Scientist: A tyrosine on one of the target's helices, with charged residues nearby, marks the site for this nanobody. The target is a Bacillales protein, the Na+-translocating membrane potential-generating system MpsC domain-containing protein.

Target sequence: MTVSTSKLSQTIKKDLAYLYNRVNQEIYGTGVKKQRIETFDDRVIIFAQHKRVQALHMLSQNFHHLTISVDSALIVEFKSLFKGMIEDALHLKVRTILKDYDPVTEEACTIIYFEE

Starting nanobody: EVQLLESGGGEVQPGGSLRLSCAASGFSLSDNPMSWYRQAPGKQREWVSTILVSGSTFYAESVKGRFTISRDNAKNTLYLQMSSLRAEDTAVYYCAKIRDYDDDEDDINVGPDYWGQGTLVTVKP

The predicted pose of the binder on its target:
Amino acid sequence: MTVSTSKLSQTIKKDLAYLYNRVNQEIYGTGVKKQRIETFDDRVIIFAQHKRVQALHMLSQNFHHLTISVDSALIVEFKSLFKGMIEDALHLKVRTILKDYDPVTEEACTIIYFEE
Amino acid sequence: EVQLLESGGGEVQPGGSLRLSCAASGFSLSDNPMSWYRQAPGKQREWVSTILVSGSTFYAESVKGRFTISRDNAKNTLYLQMSSLRAEDTAVYYCAKIRDYDDDEDDINVGPDYWGQGTLVTVKP
Repeated sequence: MTVSTSKLSQTIKKDLAYLYNRVNQEIYGTGVKKQRIETFDDRVIIFAQHKRVQALHMLSQNFHHLTISVDSALIVEFKSLFKGMIEDALHLKVRTILKDYDPVTEEACTIIYFEE
Repeated sequence: EVQLLESGGGEVQPGGSLRLSCAASGFSLSDNPMSWYRQAPGKQREWVSTILVSGSTFYAESVKGRFTISRDNAKNTLYLQMSSLRAEDTAVYYCAKIRDYDDDEDDINVGPDYWGQGTLVTVKP
């Protein structure tokens, strides 16, 4: 329990919500429908719902493995861009970001681990 | 009641400067991300700049290096300092409050939830 909960205040949640939605728009071409941010001592979990990239949705029946690979690559790009924005804008050091997206339910989860 | 009132628009020569102001009431300007948008005649409204709660700033590429967003928390006022103005900067400029994150809301959209009435900036040819 080394990171103060004051670093994860309601004001940081507002900025994280804004930054997440900017990255989501850039990567997926859409904003989020539902978003929930939960804070813990040295990490944040962001739940979100958003539409899959439309082209991947259209290809999923006939090109399943390809669409899964592209979904994974989009997650990699999202994590990289989001980490950069958090560090530059909020002056918090990010240790790692874990993320997954289920295109069937359109549910996403993102876990941010901050440095001490 | 949330209200945003822009001022400071006017006519200016190319290369000139203007400072726009946006007086906010009904909320603390320091508690929300805040943005400027603009709308040129016959065009869609476009994003110009955002200042985060943290104080960090973002700019559209077309205005980077020429415009500066800032705020005065004591006056609850947002500013846009515009310099090196060009004809393509002619537009109605709008102040916008970015939607609050609320733990109890099920739907968060990127973008403004409240707008001012706008202030016209005209850069003479």

Colleague: That tyrosine is target Y18, and the binder's CDR2 and CDR3 loops both reach it. Every structure and binding effect here is a computed estimate, plausible but unmeasured. Each step mutates the incumbent, the best binder so far.

Scientist: Binder V53 touches target T11 and D15, I98 touches target Y18, and D103 forms a salt bridge with target K13. If V53Y, I98Y and D103K were made, would binding suffer?

Colleague: No, it is predicted to hold steady, so the starting design stays. Y53 keeps target T11 and a backbone hydrogen bond to D15, Y98 still meets target Y18, and K103 has no lasting partner. The salt bridge may be dispensable, or offset by new CDR1 contacts with target K14.

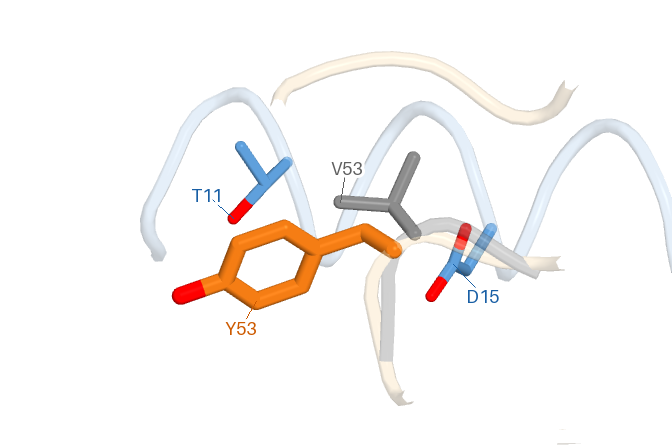
V53Y beside target T11 and D15, with the old side chain gray, the new one orange and target residues blue. The close-ups each come from a single predicted structure, whose polar contacts are dashed; only those that persist from model to model count as bonds in the text.

Scientist: Binder D107 grazes target K33 and K34, while I108 grazes target V32, K33 and Q35. Tell me whether D107F with I108F gains or loses affinity.

Colleague: It gains predicted affinity and becomes the incumbent. F107 rests against target K34, while F108 remains peripheral. An aromatic ring may suit the lysine's hydrocarbon stem, though neither mutation is tested alone.

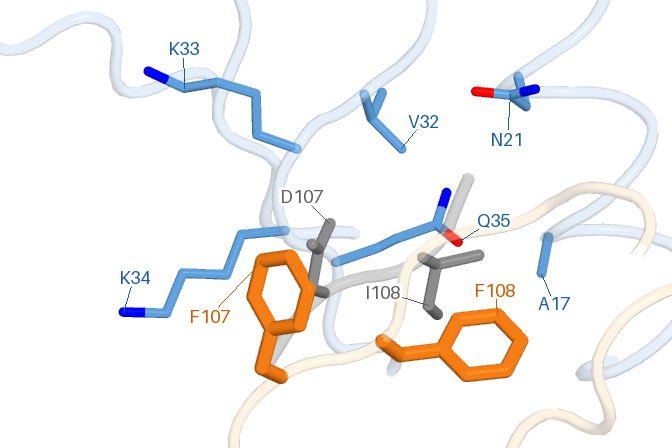
D107F and I108F near target V32, K33, K34 and Q35.

Scientist: Binder L52 lies against target D15, Y18 and L19, D103 pairs with target K13, and V110 touches target N21 and Q35. Should L52F, D103I and V110A go into affinity maturation?

Colleague: No, together they are expected to undermine binding severely. F52 reaches further, to target A89 and L90, I103 meets target K13 and K14, and A110 disengages. Binder S54, S56 and F58 each lose contact with target A89 or L19, suggesting that the larger ring crowds its neighbours.

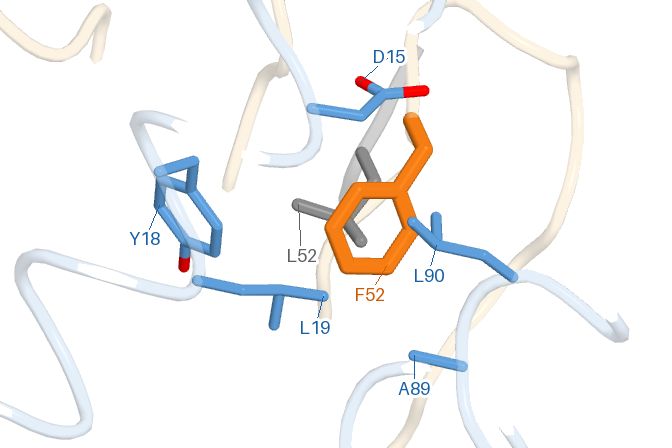
L52F among target D15, Y18, L19, A89 and L90.

Scientist: Binder S54 hydrogen-bonds to target D15 and A89, and Y101 contacts target K13, K14, R36 and I37. Do S54D and Y101R leave binding unchanged?

Colleague: No, predicted binding drops sharply. D54 keeps its backbone bond and touches target L90, but loses A89 and puts negative charge beside target D15. R101 holds none of the tyrosine's contacts. Repulsion, lost packing or both could be responsible.

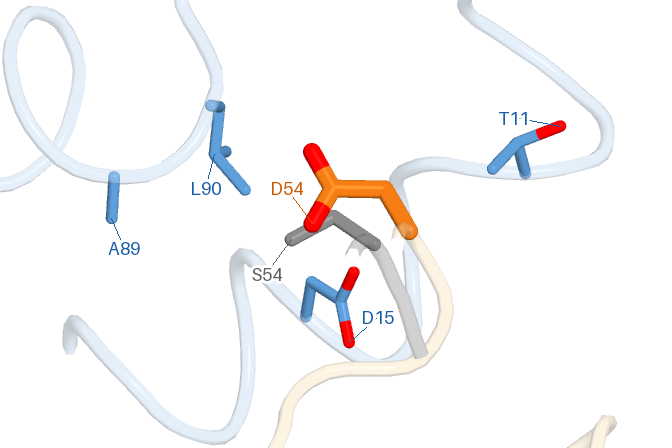
S54D near target D15, A89 and L90.

Scientist: Binder D100 forms a salt bridge with target K14, while D106 and N109 skim target K34 and K33, respectively. Do D100Y, D106L and N109G weaken binding?

Colleague: No, they strengthen it in the prediction, making this the incumbent. Y100 lies along target K14, L106 meets target R36, and G109 has no stable contact. Packing against those long basic side chains may outweigh losing both the salt bridge and binder Y101's hold on target K13 and I37. The credit belongs to the set.

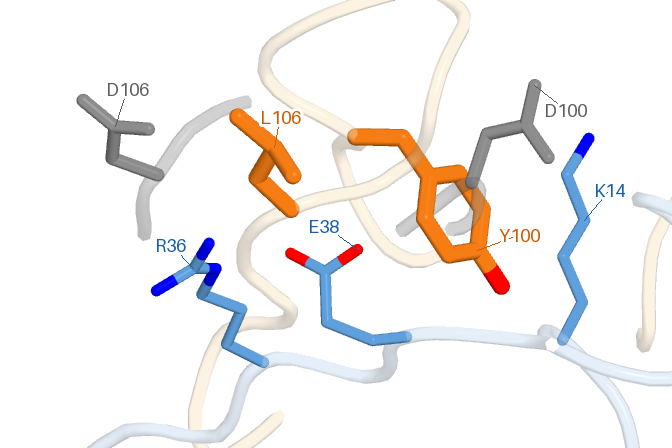
D100Y and D106L near target K14, R36 and E38, with the old binder overlaid on the new pose.

Scientist: Binder N32 hydrogen-bonds to target K14, and S56 to the backbone of target A89. Classify N32Y with S56G as affinity-enhancing, affinity-reducing or neutral.

Colleague: Affinity-reducing, as modelled. Y32 touches target K14 without the hydrogen bond, and G56 hardly reaches target A89. Glycine lacks serine's hydroxyl, so lost polar contacts at either position could explain it.

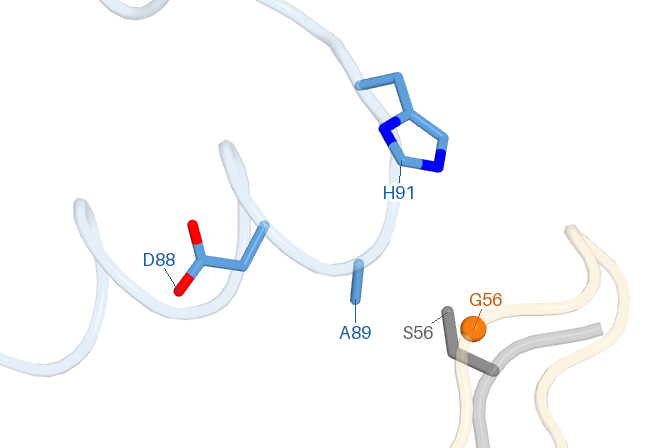
S56G beside target D88, A89 and H91.

Scientist: Binder N32 bonds to target K14, F58 covers target Y18, L19 and R22, and E105 brushes target K13 and I37. If N32Y, F58L and E105D were made, would binding suffer?

Colleague: Yes, it is predicted to suffer. Y32 disengages and the smaller L58 misses target R22. D105 gains a salt bridge to target K13 and a backbone bond to I37, but approaches the negative target E38. The losses apparently outweigh the gains.

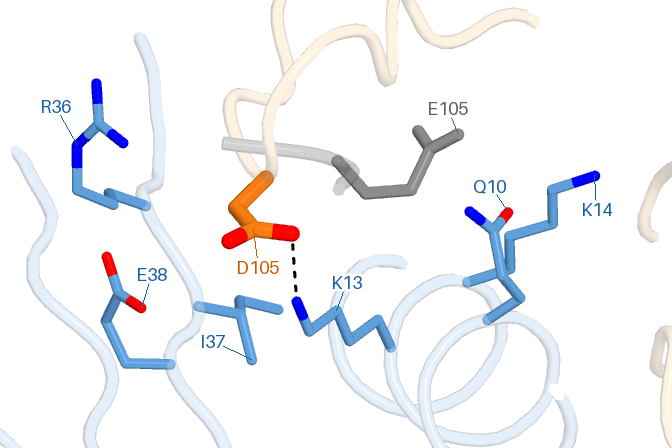
E105D near target K13, I37 and E38.

Scientist: Binder D104's backbone bonds to target K13. E105 skims target K13 and I37, and F108 skims target A17, K34 and Q35. Tell me whether D104A, E105D and F108Y together gain or lose affinity.

Colleague: Neither; computed affinity is about the same, and the incumbent stays. A104 lets go, D105 pairs with target K13 and touches R36, and Y108 meets target K34. These gains may balance the lost bond and D105's closeness to target E38.

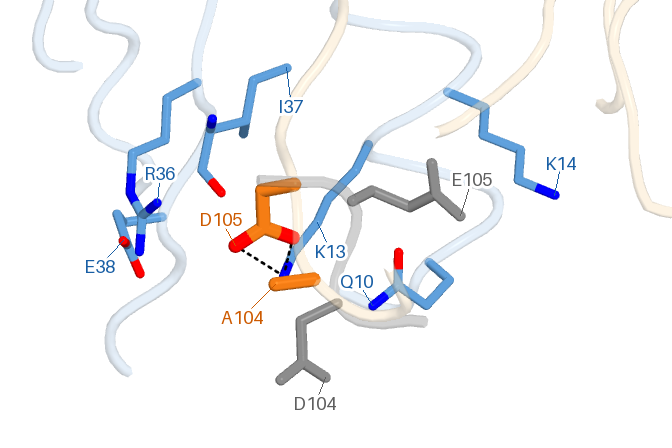
D104A and E105D near target K13, R36 and E38.

Scientist: Binder D31 contacts target T11 and K14, L52 sits against target D15, Y18 and L19, and V53 meets target T11 and D15. Should D31A, L52E and V53A go into affinity maturation?

Colleague: No, predicted binding is far poorer. The binder cannot be placed reliably, so contacts offer no explanation. One guess is that E52 brings an unwelcome charge to a partly nonpolar patch beside target D15.

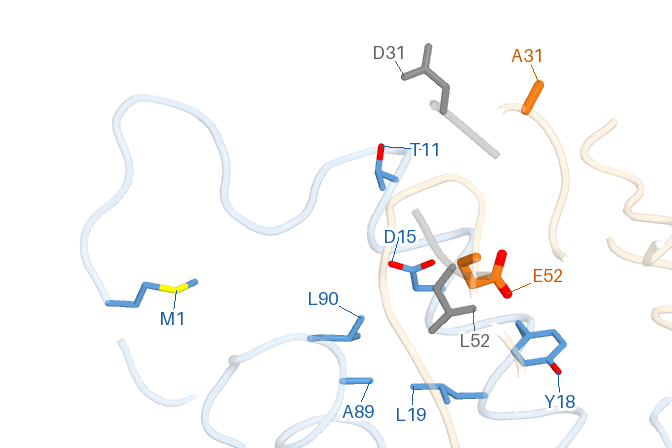
L52E and D31A with target T11, D15, Y18 and L19.

Scientist: Binder N32 and D104 hydrogen-bond to target K14 and K13, respectively, and F58 covers target Y18, L19 and R22. Do N32E, F58K and D104K leave binding unchanged?

Colleague: No, modelled binding falls steeply. E32 forms a salt bridge with target K14 and K58 with target D88, while K104 only grazes the target. The new charge pairs apparently cannot replace the aromatic packing and backbone bond.

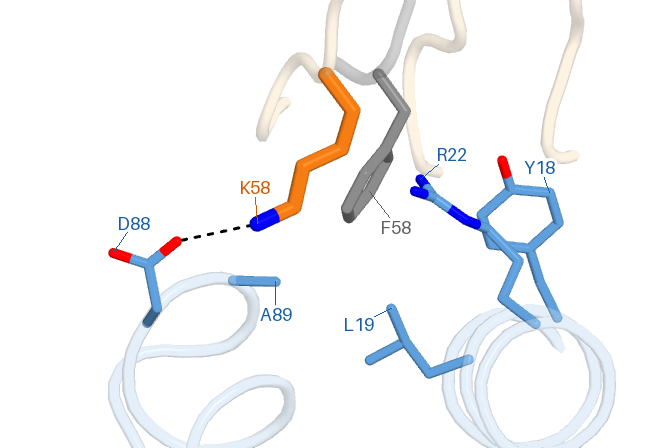
F58K among target Y18, L19, R22 and D88.

Scientist: Binder P33 rests on target K14, and V110 on target V32. Do P33E and V110E weaken binding?

Colleague: Yes, they are predicted to. E33 touches target K14 and Y18 and bonds to the backbone of target D15, but sits near that residue's negative charge. E110 loses its hold. Repulsion is a plausible cause, though not an isolated one.

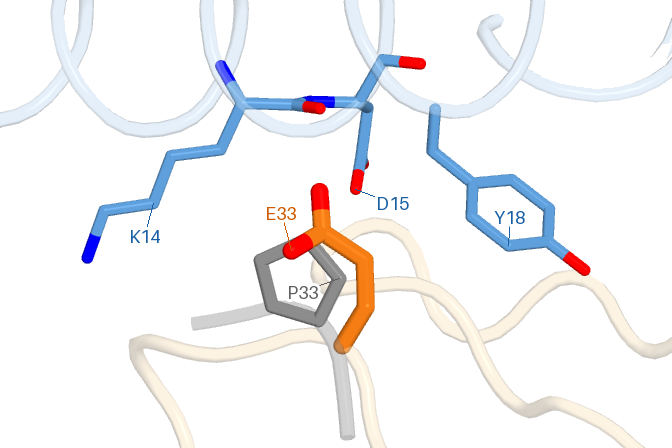
P33E beside target K14, D15 and Y18.

Scientist: Binder L52 touches target D15, Y18 and L19, S56 bonds to target A89, and V110 meets target V32. How would you classify L52F, S56V and V110K together?

Colleague: Strongly affinity-reducing, by prediction. F52 again extends to target A89 and L90, V56 touches target A89 and H91 without a hydrogen bond, and K110 skims target Q25. As with the earlier L52F variant, binder S54 and F58 lose contacts, which supports crowding.

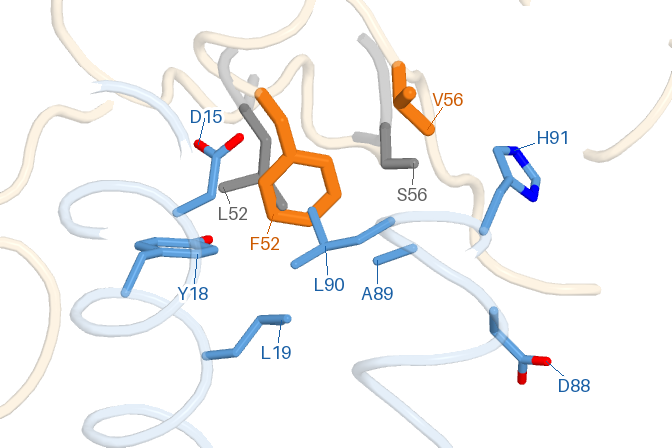
L52F and S56V near target Y18, L19, A89, L90 and H91.

Scientist: Binder D31 touches target T11 and bonds through its backbone to target K14, while V110 meets target V32. If D31S and V110G were made, would binding suffer?

Colleague: No, it is expected to hold steady, leaving the incumbent in place. S31 keeps only the backbone bond, and G110 has no lasting contact. Neither original side chain seems essential.

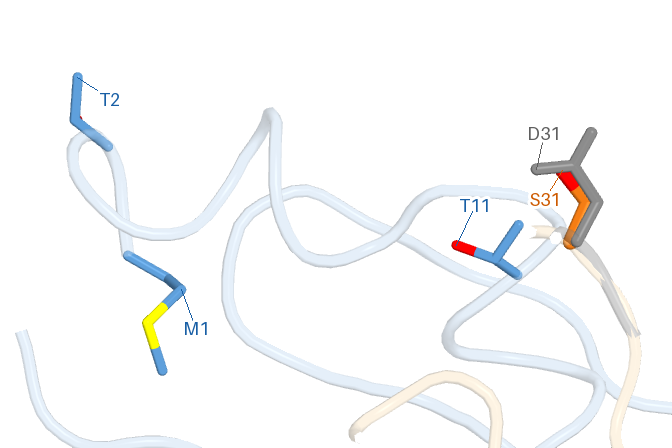
D31S near target M1, T2 and T11.

Scientist: Binder V53 contacts target T11 and D15, and L106 leans on target R36. Tell me whether V53L with L106E gains or loses affinity.

Colleague: It loses predicted affinity. L53 adds target K14, but E106 leaves target R36, the binder shifts, and its N32 loses the bond to target K14. Since position 53 accepts tyrosine in an earlier combination, L106E is the likelier cause.

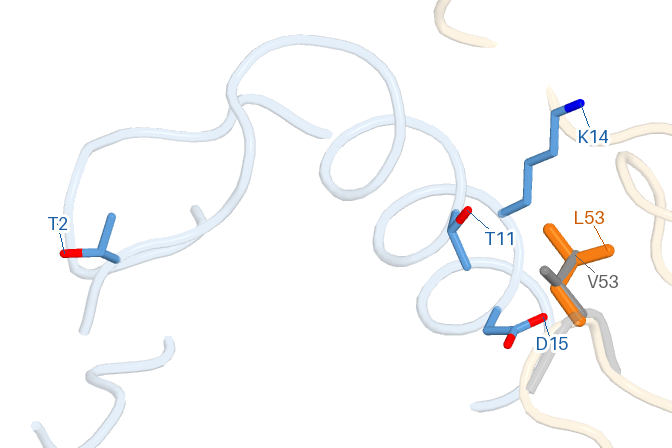
V53L beside target T11, K14 and D15.

Scientist: Binder T50 touches and hydrogen-bonds to target Y18, Y100 lies on target K14, and L106 on target R36. Should T50S, Y100N and L106P go into affinity maturation?

Colleague: No, they seem to undermine modelled binding. S50 and N100 keep their partners, but P106 loses target R36 and the binder repositions. That again suggests the leucine is useful, although proline's rigidity or the other mutations could contribute.

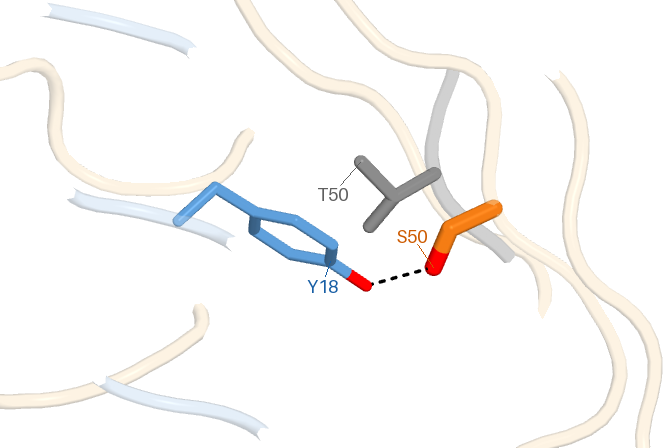
T50S beside target Y18.

Scientist: Binder L52 lies against target D15, Y18 and L19, E105 grazes target K13 and I37, and V110 touches target V32. Do L52N, E105Y and V110Y leave binding unchanged?

Colleague: No, computed binding goes far down. N52 hydrogen-bonds to target K14 and D15 and keeps Y18 but loses L19, while both new tyrosines merely brush the surface. The binder moves, and CDR1 loses its grip on target K14. Polar bonds seem a poor substitute for leucine's fit.

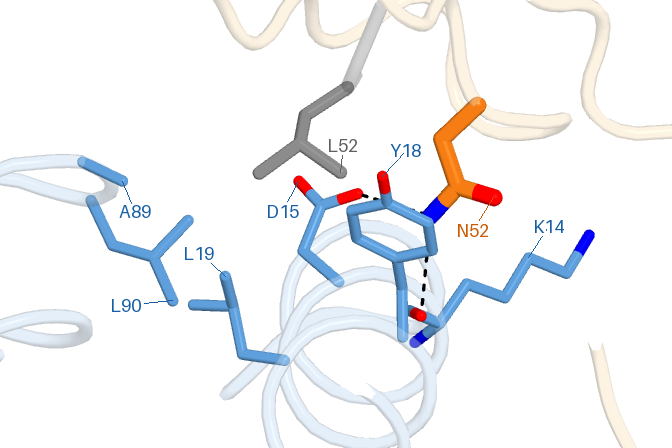
L52N among target K14, D15, Y18 and L19.

Scientist: Binder D31 contacts target T11 and K14, V53 meets target T11 and D15, and V110 touches target V32. Do D31S, V53T and V110Y weaken binding?

Colleague: No, predicted binding looks unaffected, and the incumbent stays. S31 keeps the backbone bond, T53 adds a hydrogen bond to target D15, and Y110 rests on target V32 and K33. Threonine's resemblance to valine probably preserves the fit.

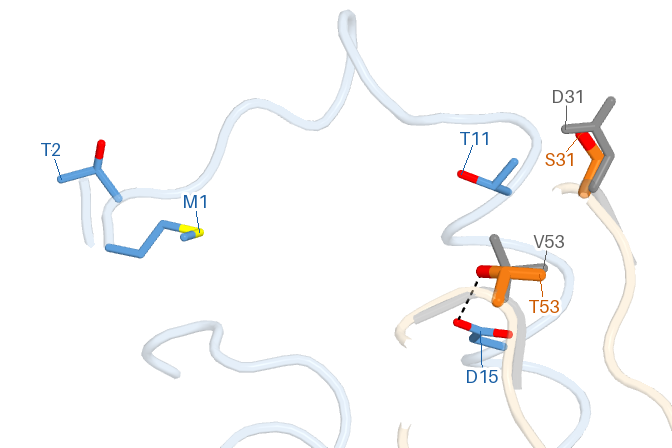
V53T and D31S near target T11 and D15.

Scientist: Which design comes out best overall?

Colleague: The one carrying D100Y, D106L, D107F, I108F and N109G, all in CDR3. It is predicted to bind better than the start, with a confidently modelled interface.

Final nanobody: EVQLLESGGGEVQPGGSLRLSCAASGFSLSDNPMSWYRQAPGKQREWVSTILVSGSTFYAESVKGRFTISRDNAKNTLYLQMSSLRAEDTAVYYCAKIRYYDDDELFFGVGPDYWGQGTLVTVKP

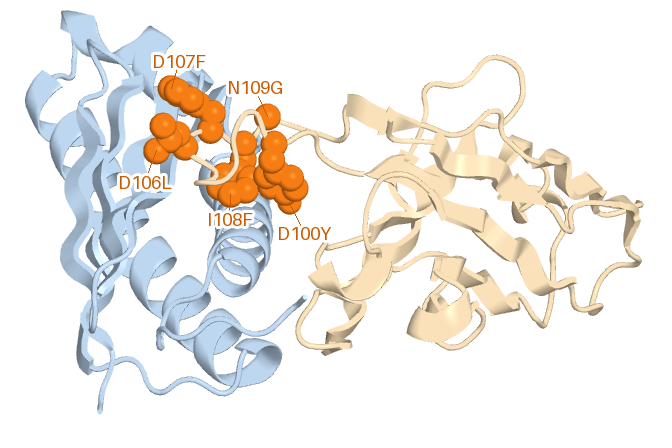
The final complex, with the target pale blue, the binder pale orange and side chains that differ from the start as orange spheres.

Scientist: So what does this target want from a binder?

Colleague: The predictions favor a closely fitted CDR2 over target D15, Y18 and L19. That means a medium-sized nonpolar leucine at binder position 52, an aromatic ring at 58, a hydroxyl at 50 for target Y18, and small serines at 54 and 56 for the backbone of target A89. In CDR1, they favor N32 and P33 against target K14. In CDR3, they favor aromatic or nonpolar side chains at 100, 106 and 107, lying against target K14, R36 and K34, respectively. Binder positions 31, 53 and 110 appear more forgiving.

They disfavor extra bulk or polarity at binder position 52, acidic side chains near target D15, and trading packing for salt bridges. Because every step combines mutations, these preferences for individual positions remain inferences.